The starting design was a 69-residue minibinder, modelled against an N-acetyltransferase domain-containing protein from Actinomycetes.

Target sequence: MADAAVRTAKPEDVPEIARIHRDTWRTAYRELLPDEVLDGLSDTTEAWAEAVAHARVFVATEGQWLVGFCVAGTAPDTEVARADGALPDDAATTALVSVLVEPRWGRRGHGARLLATAGQALLEGGCTRGIAWIPEADKSSGGFYAKAGWEADGTVRTLDAGGRPVREIRVSGGLTPPLTA

Starting design: EYVIRFKGKEIPLRPGQVYGSNFPPELYAIARVILKRYGFENITLSDVKEVAKLLKEANAKFPYLRLEQ

In silico complex, binder last:
Amino acid sequence: MADAAVRTAKPEDVPEIARIHRDTWRTAYRELLPDEVLDGLSDTTEAWAEAVAHARVFVATEGQWLVGFCVAGTAPDTEVARADGALPDDAATTALVSVLVEPRWGRRGHGARLLATAGQALLEGGCTRGIAWIPEADKSSGGFYAKAGWEADGTVRTLDAGGRPVREIRVSGGLTPPLTA
Amino acid sequence: EYVIRFKGKEIPLRPGQVYGSNFPPELYAIARVILKRYGFENITLSDVKEVAKLLKEANAKFPYLRLEQ
């Protein structure tokens, strides 16, 4: 394969990030989300420009191709709270991440490189662990986080995805890649 | 029960559910669906952004987390 890399996103990446987001969701979630929600992702360029300008966004490349992204930042209280509403002691140092790799580029280590790069930046910024929310039905994402050493923490939520309820689970883990070798 | 108010309409939100992620591109997609379903036409980006902000505020106010059974 051509060289694989991860770097901070640039404003010029926004159209391709938006395409990856839209196309990946249409592939992975066509049975889970209403078409209206999936169609709405074709009009998210401005939201992505704001994310690239104001959050930690990393992109994965293979050769000249942009193949995936990770968005990372300190988790809002509503994302990190326990089910009873109380904040854990480490809430202020917990990061929220979202990782997507376009399926045709999957299984090539891009997701792991994205998470490792985001994790390093988050550690340097003072975070000590990460969380992510994933649809329970998305076993591919569940498997990815499990390989990274993350696990479901027992908290769930229901996303109202344009009137369709989608059960999501929270997974949590460390920001340093596992040292399995 | 919580309602958001936009351009003369009250839009009720179901209790115990979260409306979009904390991730703005997904929140914008949900906001657009809501606007279409409540009869708004010629929806602008400004409309979407305002409704997305209201949804994010609602997400912050209502308990929606549960223990897995």

The binder's first helix lay against a helical face of the target that included H21, W25, V37 and W48, while its second helix reached the target's acidic E46 and E50. Two binder loops, around V18 and R66, formed backbone hydrogen bonds along the target segment from G154 to D160. All structures and effects on binding described here were computed, not measured.

## Trial 1: K49N

K49, in the binder's second helix, formed a salt bridge with target E50. Replacing it with asparagine sharply decreased predicted affinity, and the mutation was dropped. The variant could not be placed reliably on the target, so its contacts offered no explanation.

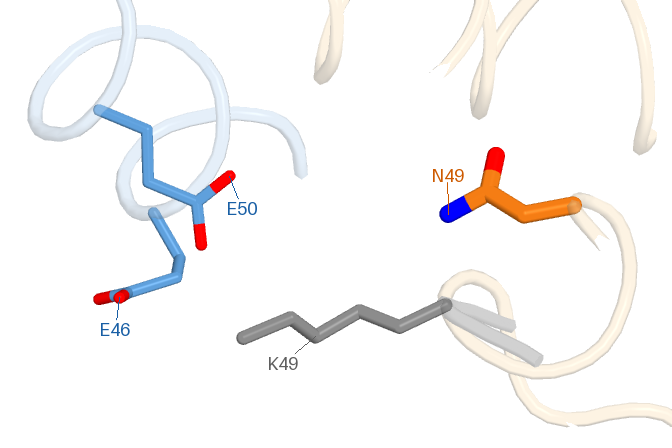
K49N overlaid on the earlier pose, with the old side chain gray, the new one orange, and target E46 and E50 blue. Dashes in these pictures mark polar contacts in a single prediction; the text counts only contacts that most of the models share.

## Trial 2: E26F

E26, in the binder's first helix, hydrogen-bonded to target H21 and rested against H21 and W25. With phenylalanine there, predicted affinity increased, and this became the best design so far. F26 contacted target W25, V37 and L159. Binder F23 traded target V71 for H21 and W25, and binder L65 gained target R157. An aromatic ring probably suited this largely nonpolar patch better than a carboxylate, which is costly to remove from water.

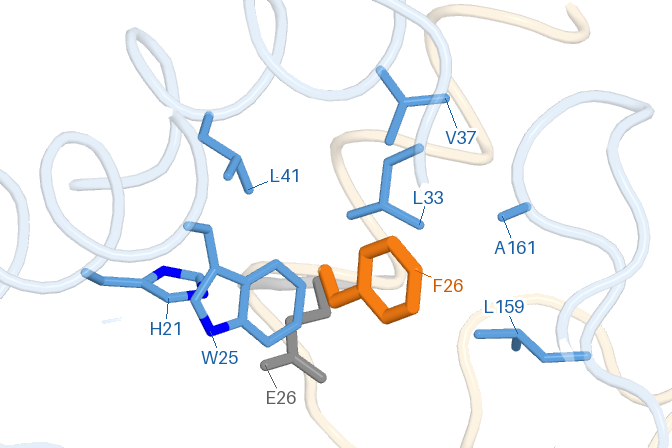
E26F among target residues including H21, W25, V37 and L159.

## Trial 3: R37Q

Further along that helix, R37 formed a salt bridge with target E36 and a hydrogen bond to the backbone of target G162. Glutamine left predicted affinity about the same and was not kept. It preserved the hydrogen bond, and a new salt bridge between binder R14 and target D160 may have offset the one lost.

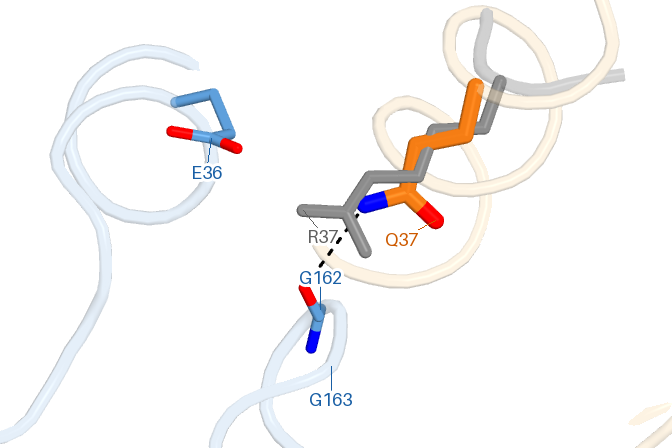
R37Q beside target E36, G162 and G163.

## Trial 4: R66L

The binder's loop residue R66 lay against target V156, paired with its backbone, and hydrogen-bonded to target T158, close to the positive charge of target R167. Leucine was expected to hurt binding, so arginine stayed. L66 lost these contacts and only grazed target R157, which binder L65 no longer touched. Because even the backbone bond disappeared, a shift of the loop was a plausible cause.

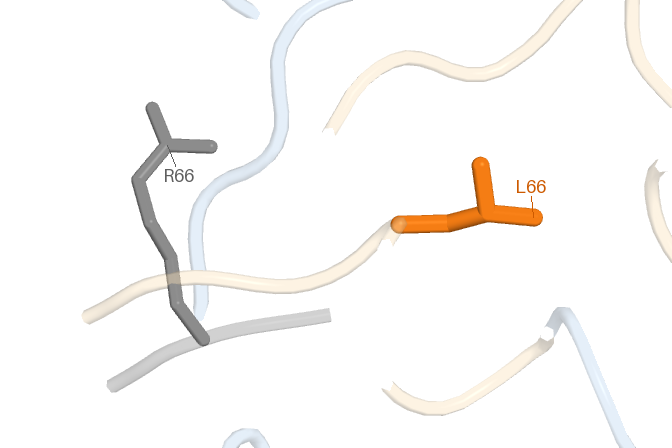
R66L, with the earlier binder overlaid on the new pose and no target residue near enough to draw.

## Trial 5: E68R

Binder E68 touched target G154 and V156, shared a backbone hydrogen bond with G154, and sat near the negatively charged target E136. Reversing its charge with arginine made no real difference to predicted affinity, and E68 was retained. R68 kept the contacts and formed a salt bridge with E136, but approached target R167, perhaps exchanging one repulsion for another. Binder R66 also lost its packing against V156.

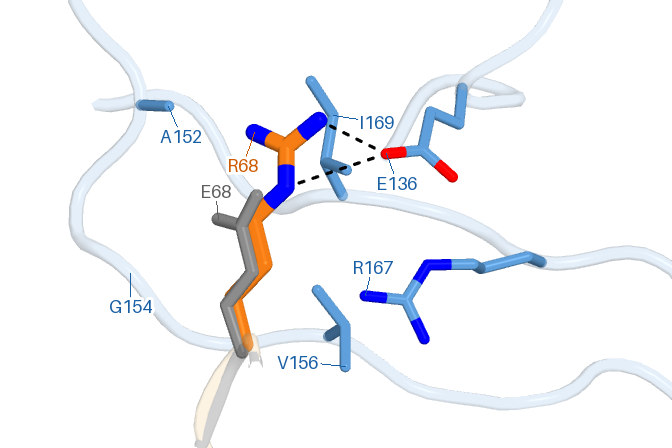
E68R with nearby target residues including E136, G154, V156 and R167.

## Trial 6: L45I

L45, in the binder's second helix, leaned on target E46. Its isomer isoleucine was expected neither to help nor to hurt, and was set aside. I45 still touched E46, as binder K49 now did too, suggesting that this contact was insensitive to where the side chain branched.

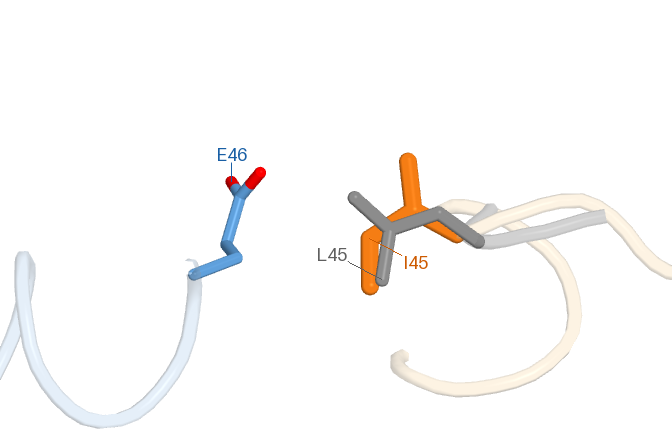
L45I next to target E46.

## Trial 7: Q17R

The binder's loop residue Q17 rested against target T158 and D160. Arginine increased predicted affinity and joined F26 in the best design so far. R17 kept both contacts, reached target P165 and formed a salt bridge with D160, although binder L65 lost touch with target R157. The gain probably came from a longer side chain bringing a complementary charge to the aspartate.

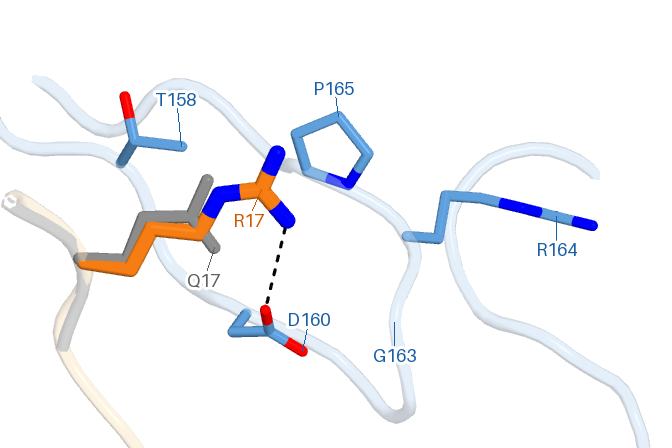
Q17R near target residues including T158, D160 and P165.

## Trial 8: E68R

E68R was tried again, now with R17 present and binder E68 still lying against target G154 and V156. Predicted affinity stayed level with the best design so far, and the mutation was left out. Once more, arginine paired with target E136 while nearing target R167, so attraction and repulsion may have cancelled.

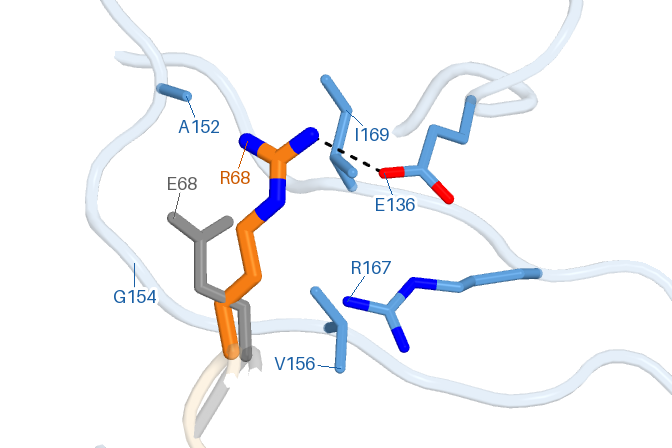
E68R amid target residues including E136, G154, V156 and R167.

## Trial 9: Y28F

In the binder's first helix, Y28 contacted target A47 and hydrogen-bonded to target E50. Phenylalanine, which lacks the hydroxyl, gave similar predicted affinity and was not adopted. The ring still met A47, and the lost hydrogen bond apparently added little.

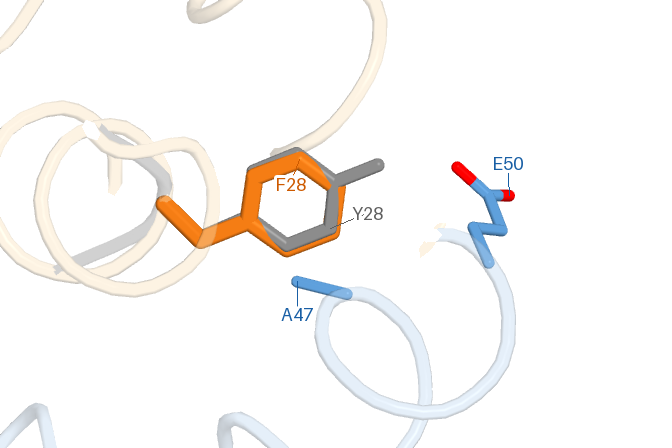
Y28F beside target A47 and E50.

## Trial 10: R14N

The binder's loop residue R14 only brushed target D160. Changing it to asparagine was predicted to be neutral, so R14 remained. N14 hydrogen-bonded to D160, while binder R32 lost its hydrogen bond to the backbone of target D43, possibly an even trade.

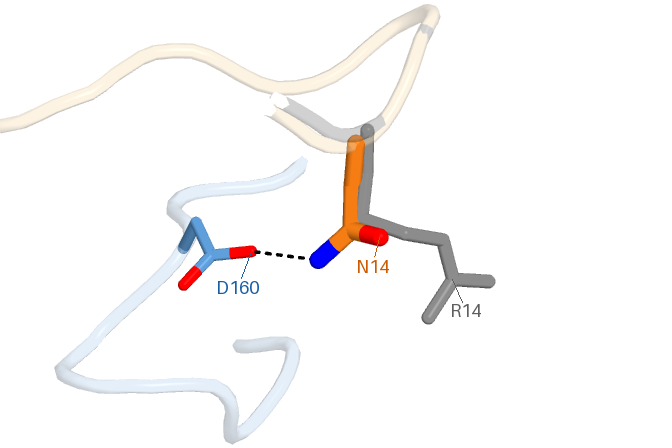
R14N near target D160.

## Trial 11: L67E

L67, near the binder's C-terminus, sat against target A83. Predicted affinity held steady with glutamate, which was not carried forward. E67 touched the same alanine, so this contact did not seem to require a hydrophobic residue.

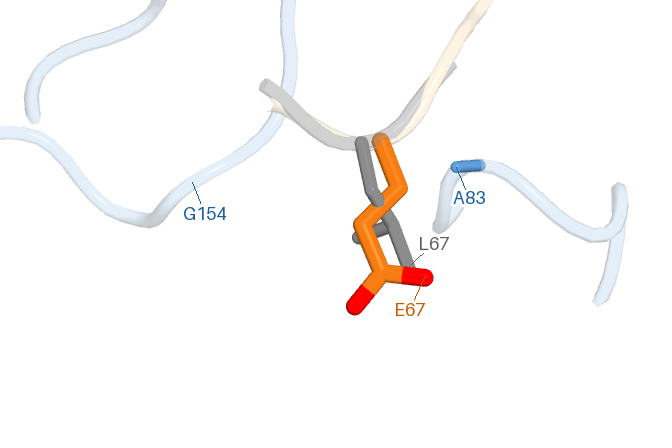
L67E with target A83 and G154.

## Trial 12: R66I

Binder R66, still bonded to target V156 and T158, was next changed to isoleucine. Predicted affinity was essentially unchanged, and arginine stayed. I66 gave up the T158 hydrogen bond and the like-charge encounter with target R167, but kept both packing and backbone pairing with V156. Leucine had lost that pairing in an earlier background, suggesting that backbone position mattered more here than charge.

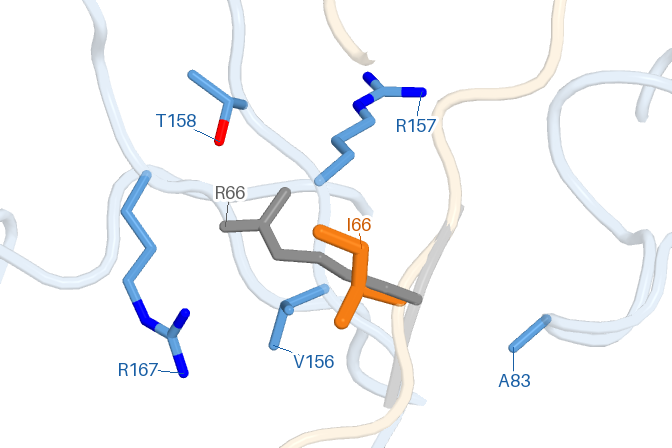
R66I among target residues including V156, T158 and R167.

## Trial 13: Y19F

The binder's loop residue Y19 lay against target D160 and hydrogen-bonded to it. Predicted affinity decreased with phenylalanine, and the mutation was rejected. The ring still touched D160, but the hydrogen bond was gone. That loss probably outweighed new contacts from binder F26 to target L33 and from binder L65 to target R157. The same substitution had been neutral at Y28, so a hydroxyl's value appeared to depend on its setting.

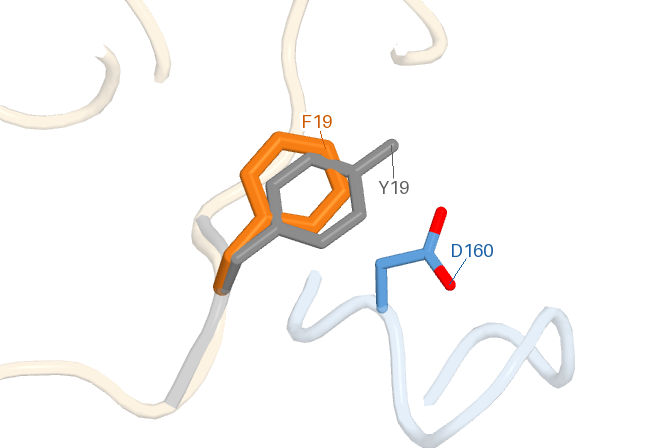
Y19F beside target D160.

## Trial 14: L65F

Binder L65 nestled against target A81, W133 and T155. The bulkier phenylalanine was expected to hurt binding and was discarded. F65 left those partners and made only glancing contact with target A83, V156 and R157. Binder R66 lost its bond to target T158, and binder E68 its contact with V156. The ring probably did not fit the space leucine had filled and disturbed the surrounding loop.

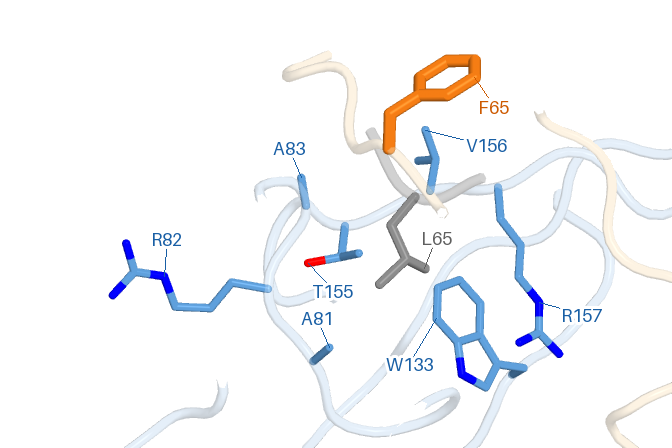
L65F with target residues including A81, A83, W133 and T155.

## Trial 15: K49Y

Binder K49, the salt-bridge partner of target E50, was this time replaced by tyrosine. Predicted affinity hardly moved, and lysine was retained. Y49 merely skimmed target E46 and E50. The salt bridge therefore seemed dispensable, and its loss alone could not account for the large decrease with asparagine.

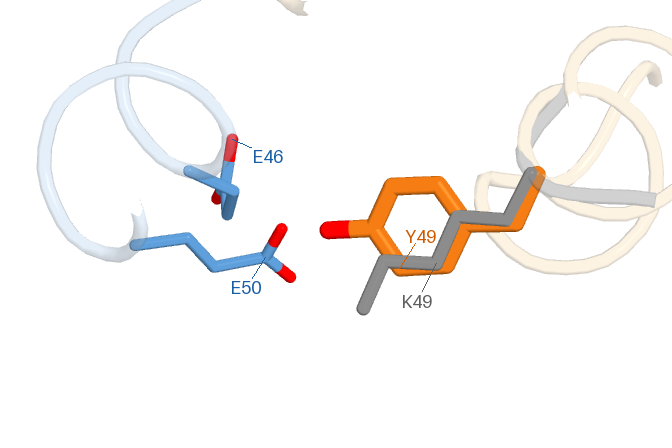
K49Y near target E46 and E50.

## Trial 16: P25N

P25, in the binder's first helix, contacted target T44, A47 and W48. Asparagine roughly matched the best design so far in predicted affinity and was not kept. N25 still touched W48 and hydrogen-bonded to the target backbone at L41 and T44. Binder N22 moved from target P76 and E79 to L96 and S98, binder F23 gained target F69, and binder R17 lost target P165. These gains and losses may have balanced.

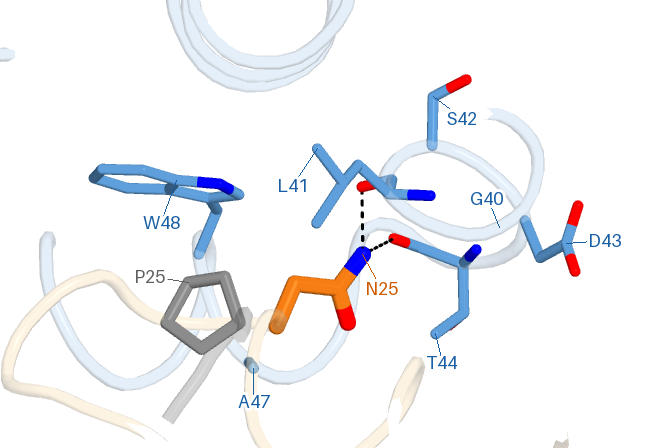
P25N among target residues including L41, T44, A47 and W48.

## Trial 17: Y19S

Binder Y19, with its packing and hydrogen bond to target D160, was shortened to serine. Predicted affinity decreased greatly, and tyrosine stayed. S19 scarcely reached D160. Elsewhere, binder Y64 lost target R157, and binder L65 lost target A81 and W133. Together with Y19F, this suggested that the position needed both a hydroxyl and a ring to hold it within reach.

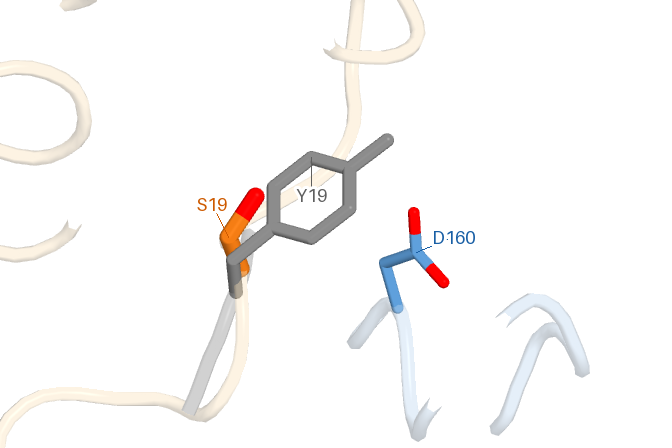
Y19S with target D160.

## The final design and what the target favored

The best design overall carried E26F and Q17R. Its predicted affinity was far higher than that of the starting design, and its interface was modelled with confidence.

Final design: EYVIRFKGKEIPLRPGRVYGSNFPPFLYAIARVILKRYGFENITLSDVKEVAKLLKEANAKFPYLRLEQ

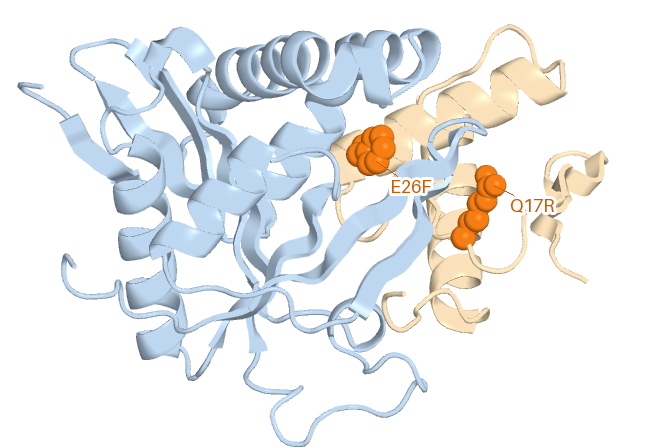
The final complex, with the target pale blue, the binder pale orange, and the side chains introduced by Q17R and E26F as orange spheres.

The predictions favored a hydrophobic ring over an acid at binder position 26, facing target W25, V37 and L159. Around target D160, they favored arginine at binder position 17 for its reach and charge, and tyrosine at 19 for its ring and hydroxyl. In the binder's C-terminal loop, they favored leucine at 65 against target W133, and a residue at 66, such as arginine or isoleucine, that preserved backbone pairing with target V156.

Binder positions 14, 25, 28, 37, 45, 67 and 68 tolerated the mutations tried without predicted benefit, even when a new hydrogen bond or salt bridge appeared. The predictions argued against removing the hydroxyl or ring of Y19, enlarging L65 to phenylalanine, and placing leucine at 66 or asparagine at 49.